A two-helix minibinder against a DUF4358 domain

A tyrosine, flanked by an aspartate and a lysine, sits where a helix gives way to a loop in the target, a DUF4358 domain-containing protein from Eubacteriales. This site is examined with a 65-residue minibinder. All structures and binding effects described here are model predictions, not experimental findings.

Target sequence: MTSSVKYIRRACCGALAILSLTACGKSSMSLDPAETVEQMKDKLTFTDQMTVVDMEGALRIYGVDEALVSDCAALRGSGATAENFSVWKTANEQDAEELEDQLENFLQSWIDGYSDYKPEEVPKLESAVLTQEDHYVILCVSADNEAAETYIDDLLDA

Starting binder: SDPYLEFAQELEAEMPRLRDFIEEKTAQGALTENQLETLLMRLELVADMFNRNMDAYRAKQAAAQ

Computed backbone of the complex, before any changes:
């Protein structure tokens, strides 16, 4: 493979131990959940009337272990649709992994509930964006989750 | 007609459908405790949004008088 990948891979790897690139370039990403929710409210596609909720409201709606959560914010729909959006901050990556698992349980619970009640909402839940980056977790259930994934990826790469 | 009132009327129609669904599933023994809590939370959200839209409508009507 004669590609630029070969050049990059070989450029700096054989250096002395004192050149160990324990670079602080590991993500030191910092998101403010409340600010992120406000910014994303205008970018995401919702068919429902969306309401901003604070940490207490989000913990109650999503039913996650509050001991995992340092900060969070959400948009909730009316309950007549499955639409919601939330941004979560944890103390460390291990807590974010556990929180992501709990939010997967939330998604499954809502899929089960909507399947008999309003099955037309289930595709939104099945295509939901649930992602972890560092000590953050983001969940989005919108009317256009493909577009939402793009916006969320851009947010996390910033 | 008024958008707040229109949406409130849609939500008002939704609440008995969701309540009846919960009652039927509970009578059938078809819900886990977790599923029941989730459905009750949805009913609470619908009711809260209904009240918010009704409050907005009433405030708008009062300001117009």

Every change is made in the binder, and each trial is compared with the baseline, the best design up to that point. The first baseline is the starting binder, which the model cannot place on the target with confidence.

Trial 1. Computationally, the binder carrying N34E and V46I, both in helix 2, binds favorably compared with the baseline. A defined complex emerges, in which I46 lies against G79 and A80 of a target loop and forms a backbone-to-backbone hydrogen bond with target S78. E34 makes no lasting contact. The extra carbon of isoleucine may help cover these small loop residues, but the two changes cannot be credited separately. Both are carried forward.

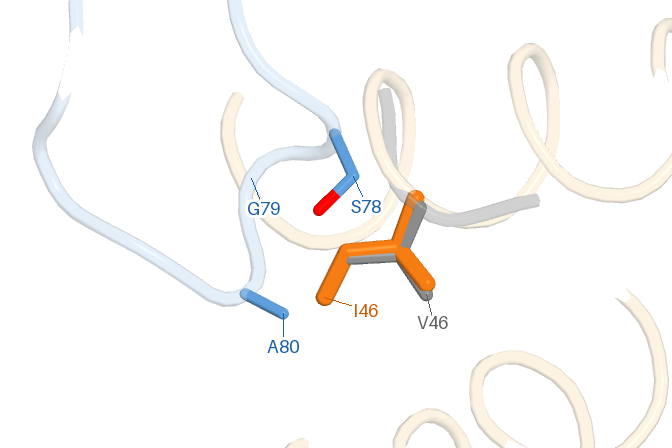
V46I beside target S78, G79 and A80, with the old side chain in gray, the new one in orange and target residues in blue. Dashes in these pictures mark polar contacts in a single prediction; the text follows the consensus of the predictions, so the two can differ.

Trial 2. Here L11Q and L18F, both in helix 1, are examined. Predicted binding is greatly diminished, and the complex is no longer well defined. In the baseline, L11 grazes target S78 and A80, while L18 rests against target Y117. Glutamine brings polarity to one nonpolar position and phenylalanine brings bulk to the other, and either might disturb the fit. Both leucines stay.

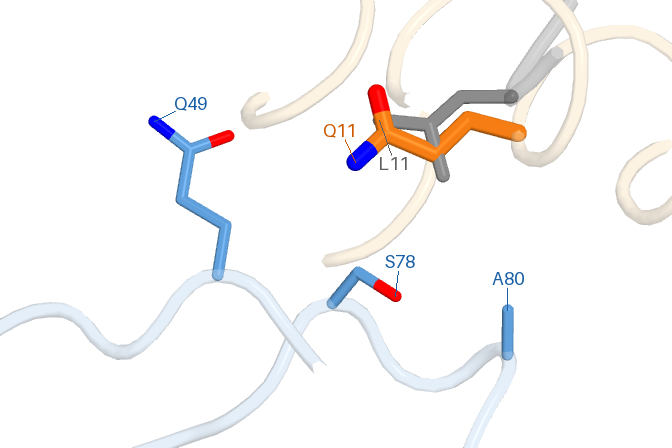
L11Q with target Q49, S78 and A80.

Trial 3. R17W in helix 1 with R42Y in helix 2: probable severe impairment of modelled binding. Binder R17 only brushes target Y117, but R42 lies against target G79 and Y114 and hydrogen-bonds to both Y114 and the backbone of G113. The variant cannot be placed reliably. Two rigid aromatics may not fit where flexible arginines do, and the pair is set aside.

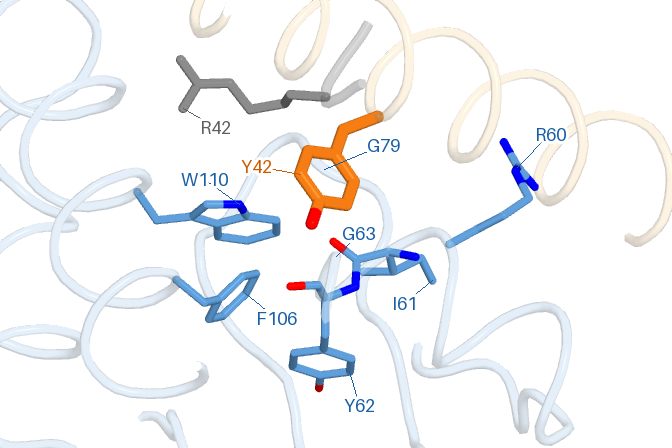
R42Y, overlaid on the baseline complex, with target residues including I61, G79 and W110.

Trial 4. In the presence of E14M in helix 1 and E44K in helix 2, predicted binding appears sharply diminished, with no dependable binding mode. Binder E14 touches target A80, hydrogen-bonds to Y117 and forms a salt bridge with K118, while binder E44 pairs with target R60. Methionine cannot form the first salt bridge, and lysine would put like charges together at the second. Lost charge complementarity is a likely cause, and both glutamates remain.

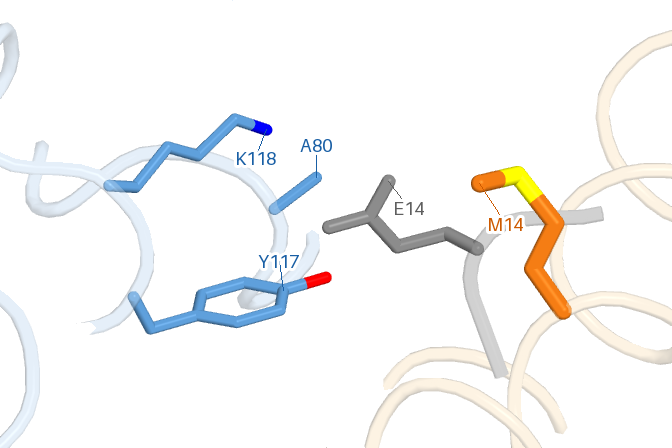
E14M, overlaid on the baseline complex, with target A80, Y117 and K118.

Trial 5. For variant F21I, in helix 1, predicted affinity is much higher than for the baseline. Isoleucine meets the same target residues as phenylalanine, D116 and Y117, so the local contacts do not explain the gain. The differences lie elsewhere: binder L11 now presses on target S78, M41 on I61, and R42 on Y117. The smaller side chain may let both helices settle closer to the target. F21I joins the baseline.

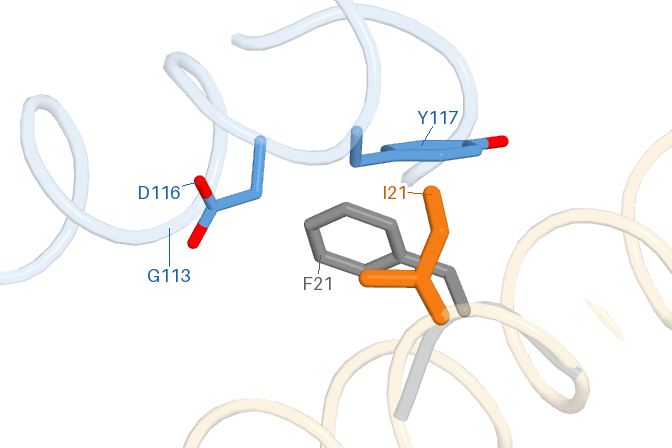
F21I with target G113, D116 and Y117.

Trial 6. The modelled interaction of the variant with K25Y in helix 1 and M49W in helix 2 loses a great deal of strength, and its orientation becomes uncertain. Binder K25 lies along target D116 and forms a salt bridge with it, while binder M49 fits against target Q49, T51 and S78. Tyrosine gives up the charge, and tryptophan may be too large for a space that pliable methionine fills. Neither is kept.

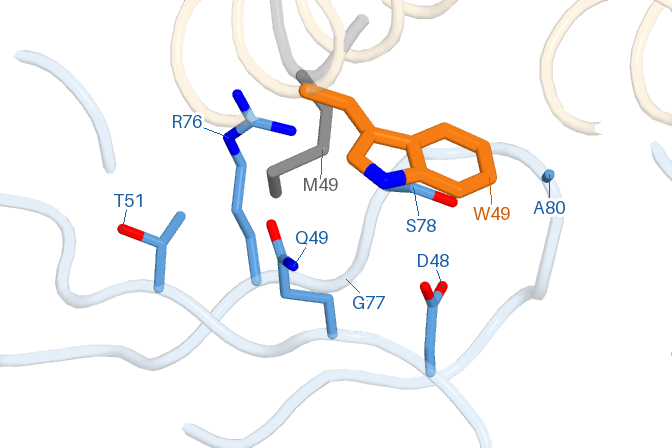
M49W, overlaid on the baseline complex, with target residues including Q49, T51 and S78.

Trial 7. Computationally, the binder carrying L18Y and I21M binds very unfavorably compared with the baseline and has no settled position. Both original helix 1 residues touch target Y117, and I21 also touches D116. This is the second aromatic at position 18 to accompany a large loss, which suggests limited room, although each comes with another change. The longer methionine could also undo the fit of isoleucine. The baseline stands.

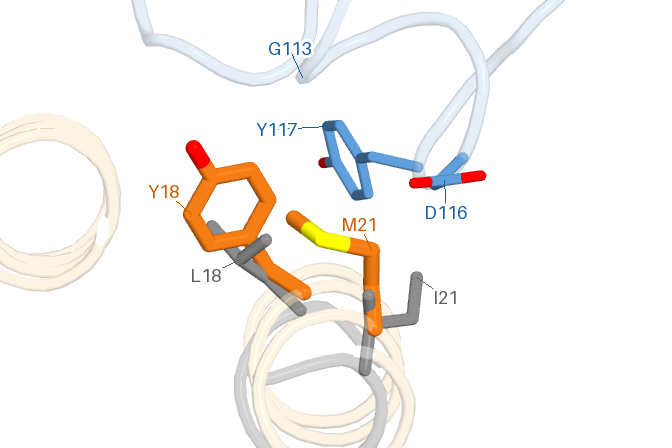
L18Y and I21M with target G113, D116 and Y117.

Trial 8. Here F7K, early in helix 1, is examined. Predicted binding is essentially unaffected. Phenylalanine contacts target Q49 and S78, whereas lysine keeps only Q49. The aromatic ring therefore seems dispensable, and the position tolerates a charge. The change is not adopted in this trial.

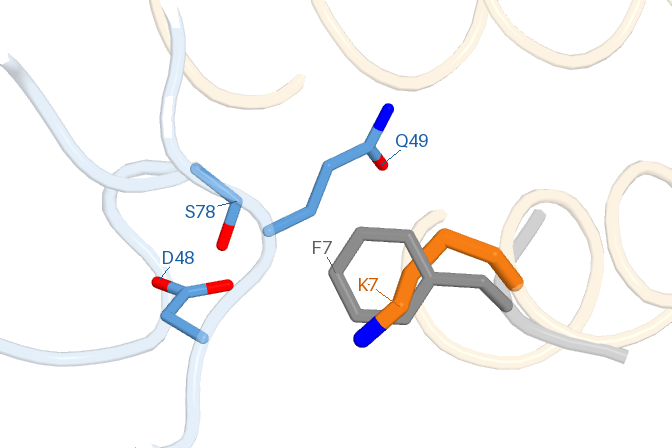
F7K with target D48, Q49 and S78.

Trial 9. L39I with L45M, both in helix 2: probable severe impairment of predicted binding. Binder L39 only skims target G113, but L45 nestles against target I61 and R76 and makes a backbone hydrogen bond to R76. The model finds no convincing complex for the variant. Both changes preserve hydrophobicity, so side-chain shape or helix stability may be the issue. Both are discarded.

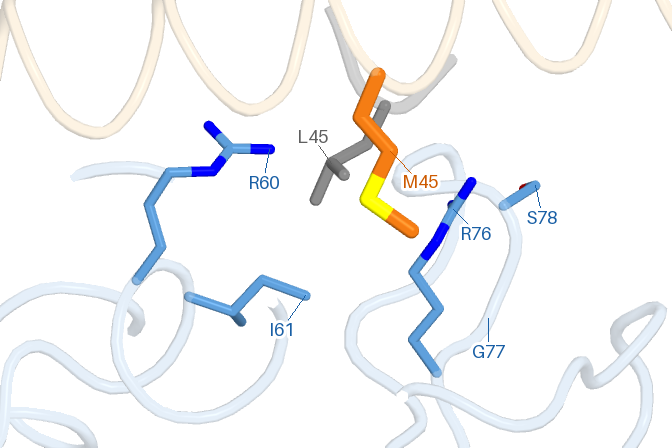
L45M, overlaid on the baseline complex, with target R60, I61, R76, G77 and S78.

Trial 10. In the presence of L11I and E14L, both in helix 1, modelled binding appears greatly diminished, and the binder's placement is unresolved. L11 normally rests on target S78, and isoleucine moves its branch nearer the backbone. Leucine at 14 could still touch target A80 but, like methionine earlier, cannot reproduce the polar bonds to Y117 and K118. That shared deficit is a plausible cause, though it is not isolated. The baseline is retained.

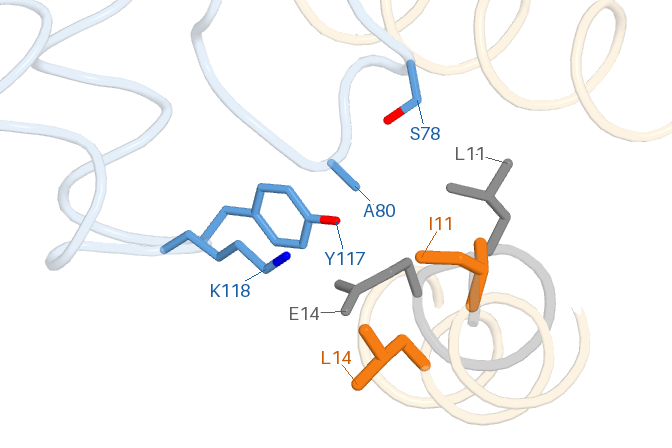
L11I and E14L, overlaid on the baseline complex, with target S78, A80, Y117 and K118.

Trial 11. For variant F7R, predicted affinity is similar to that of the baseline. Arginine exchanges the ring's contacts with target Q49 and S78 for a salt bridge to target D48 and a hydrogen bond to S78. Meanwhile, binder L11 loses its contact with S78. The gains and losses may cancel, a reminder that a new salt bridge need not improve an interface. F7R is not kept.

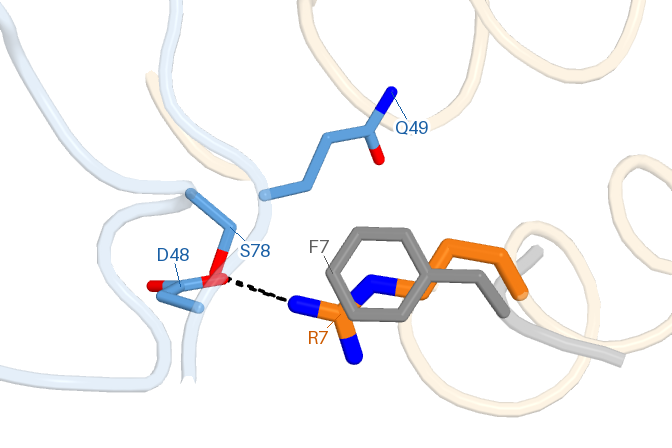
F7R with target D48, Q49 and S78.

Trial 12. The computed interaction of the variant with L45E and I46S loses much of its strength, and no reliable complex remains. In the baseline, these helix 2 neighbors form a nonpolar patch, with L45 against target I61 and R76, and I46 against G79 and Y117. Each also makes a backbone hydrogen bond. A charge and a small hydroxyl group probably cannot replace the packing that supports those bonds. Both changes are dropped.

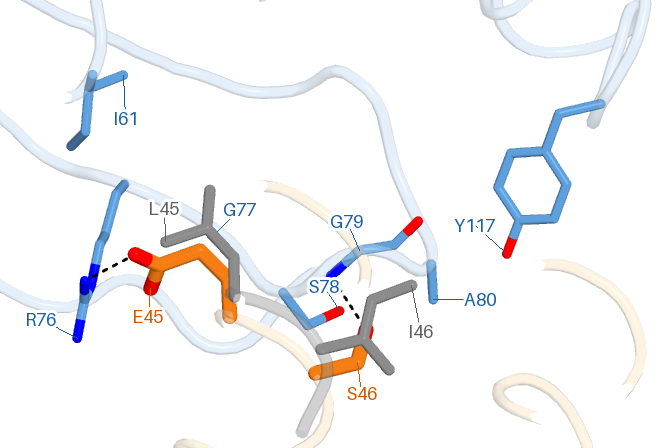
L45E and I46S with target residues including I61, R76, G79 and Y117.

Trial 13. Computationally, the binder carrying E14G and E44Q binds far less favorably than the baseline and cannot be docked with confidence. Glycine removes the side chain that reaches target A80, Y117 and K118, and may also loosen helix 1. Glutamine keeps the size of E44 but not the charge that pairs with target R60. The result again suggests that one or both carboxylates matter, and both stay.

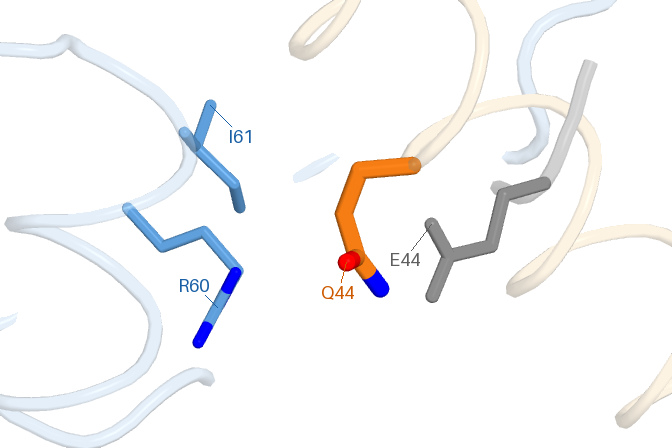
E44Q with target R60 and I61.

Trial 14. Here R17L is examined. Predicted binding is greatly diminished, leaving the binding mode undefined. In the current baseline, this helix 1 arginine hydrogen-bonds to the backbone of target Y117, although it lies near the like charge of target K118. Leucine removes the repulsion and the bond together. Since this change is made alone, the arginine appears to be worth its electrostatic cost, probably through a bond that the earlier tryptophan would also struggle to match. R17 remains.

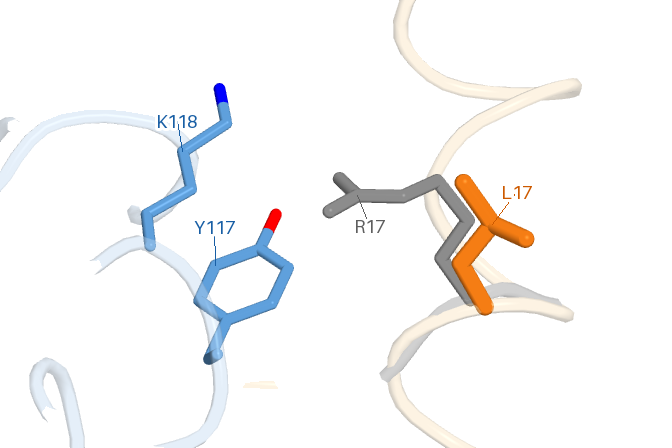
R17L, overlaid on the baseline complex, with target Y117 and K118.

Trial 15. M41V with I46S, both in helix 2: probable severe impairment, with no trustworthy complex predicted. Binder M41 extends to target R60 and I61, which the shorter valine may not reach. Serine again strips away the nonpolar bulk that I46 sets against target G79 and Y117. Both variants containing I46S fare badly, but each carries a second change. Neither change is taken forward.

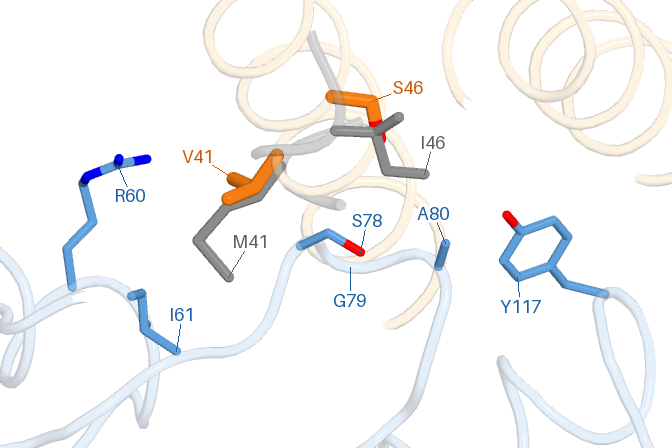
M41V and I46S, overlaid on the baseline complex, with target residues including R60, I61, G79 and Y117.

Trial 16. In the presence of R42Q, predicted binding appears unaffected. Arginine lies against target G79, Y114 and Y117 and hydrogen-bonds to Y114, while glutamine retains only the packing with Y114. Elsewhere, binder L45 gains target W110, and binder I46 gains target A80 as E14 loses it. Neither the charge nor the hydrogen bond of R42 seems essential, perhaps because neighbors compensate. The baseline is unchanged.

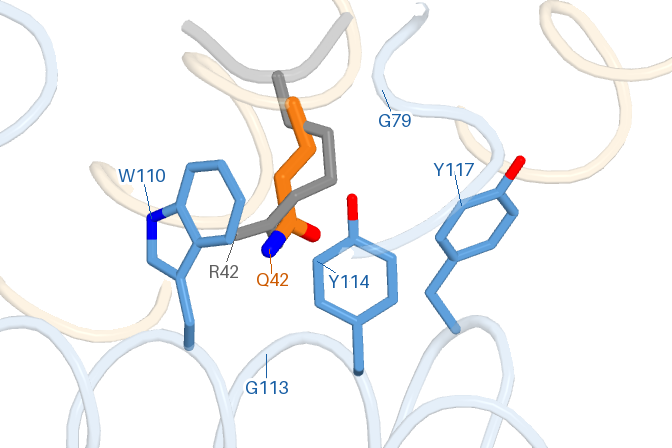
R42Q with target G79, W110, G113, Y114 and Y117.

Trial 17. For the variant with F7K and R42I, predicted affinity is higher than for the baseline. K7 keeps the contact with target Q49, gives up S78 and forms a salt bridge with target D48. I42 covers target G79, Y114 and Y117 as arginine does, without the hydrogen bond, and binder T38 and L45 both gain contact with target W110. A compact hydrophobic residue may suit this aromatic surface and let helix 2 approach more closely. F7K alone is neutral, which points to R42I or to the combination, since R42I is not tested alone. Both changes are kept.

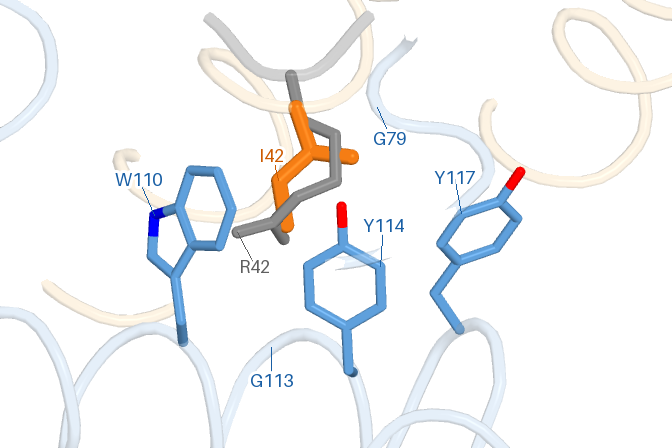
R42I with target G79, W110, G113, Y114 and Y117.

The best design overall is that of trial 17, which carries F7K, F21I, N34E, R42I and V46I. Its interface is modelled with confidence, and its predicted binding is far better than that of the starting binder.

Final binder: SDPYLEKAQELEAEMPRLRDIIEEKTAQGALTEEQLETLLMILELIADMFNRNMDAYRAKQAAAQ

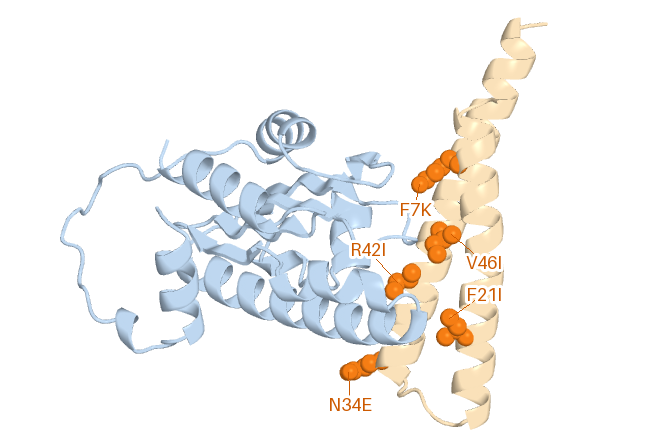
The whole final complex, with the target in pale blue, the binder in pale orange and side chains that differ from the start as orange spheres.

On this target, the predictions favor a core of aliphatic side chains. Binder L18, I21, I42 and I46 gather around target Y117, with the last two also covering G79 in the adjacent loop. Binder M41 and L45 meet target I61, T38 and L45 reach W110, and L11 and M49 lie against S78. Backbone hydrogen bonds from binder positions 45 and 46 to target R76 and S78 hold helix 2 along the strand and loop.

Around that core, the predictions favor matched polar groups: acids at binder 14 and 44 for target K118 and R60, lysine at 25 for target D116, and arginine at 17 for the backbone of Y117. Binder D48 also pairs with target R76, although no trial tests it. Position 7 accepts an aromatic or a basic residue, and position 42 tolerates arginine or glutamine, though the best design has isoleucine there.

The predictions disfavor phenylalanine at 21 and leucine at 17, the clearest warnings because each rests on a single change. Paired changes further advise against aromatics at 18, 42 and 49, shorter or polar residues at 41, 45 and 46, and loss of the charges at 14, 25 and 44. Even conservative swaps among hydrophobic residues can accompany large predicted losses, so shape appears to matter here as much as chemical class.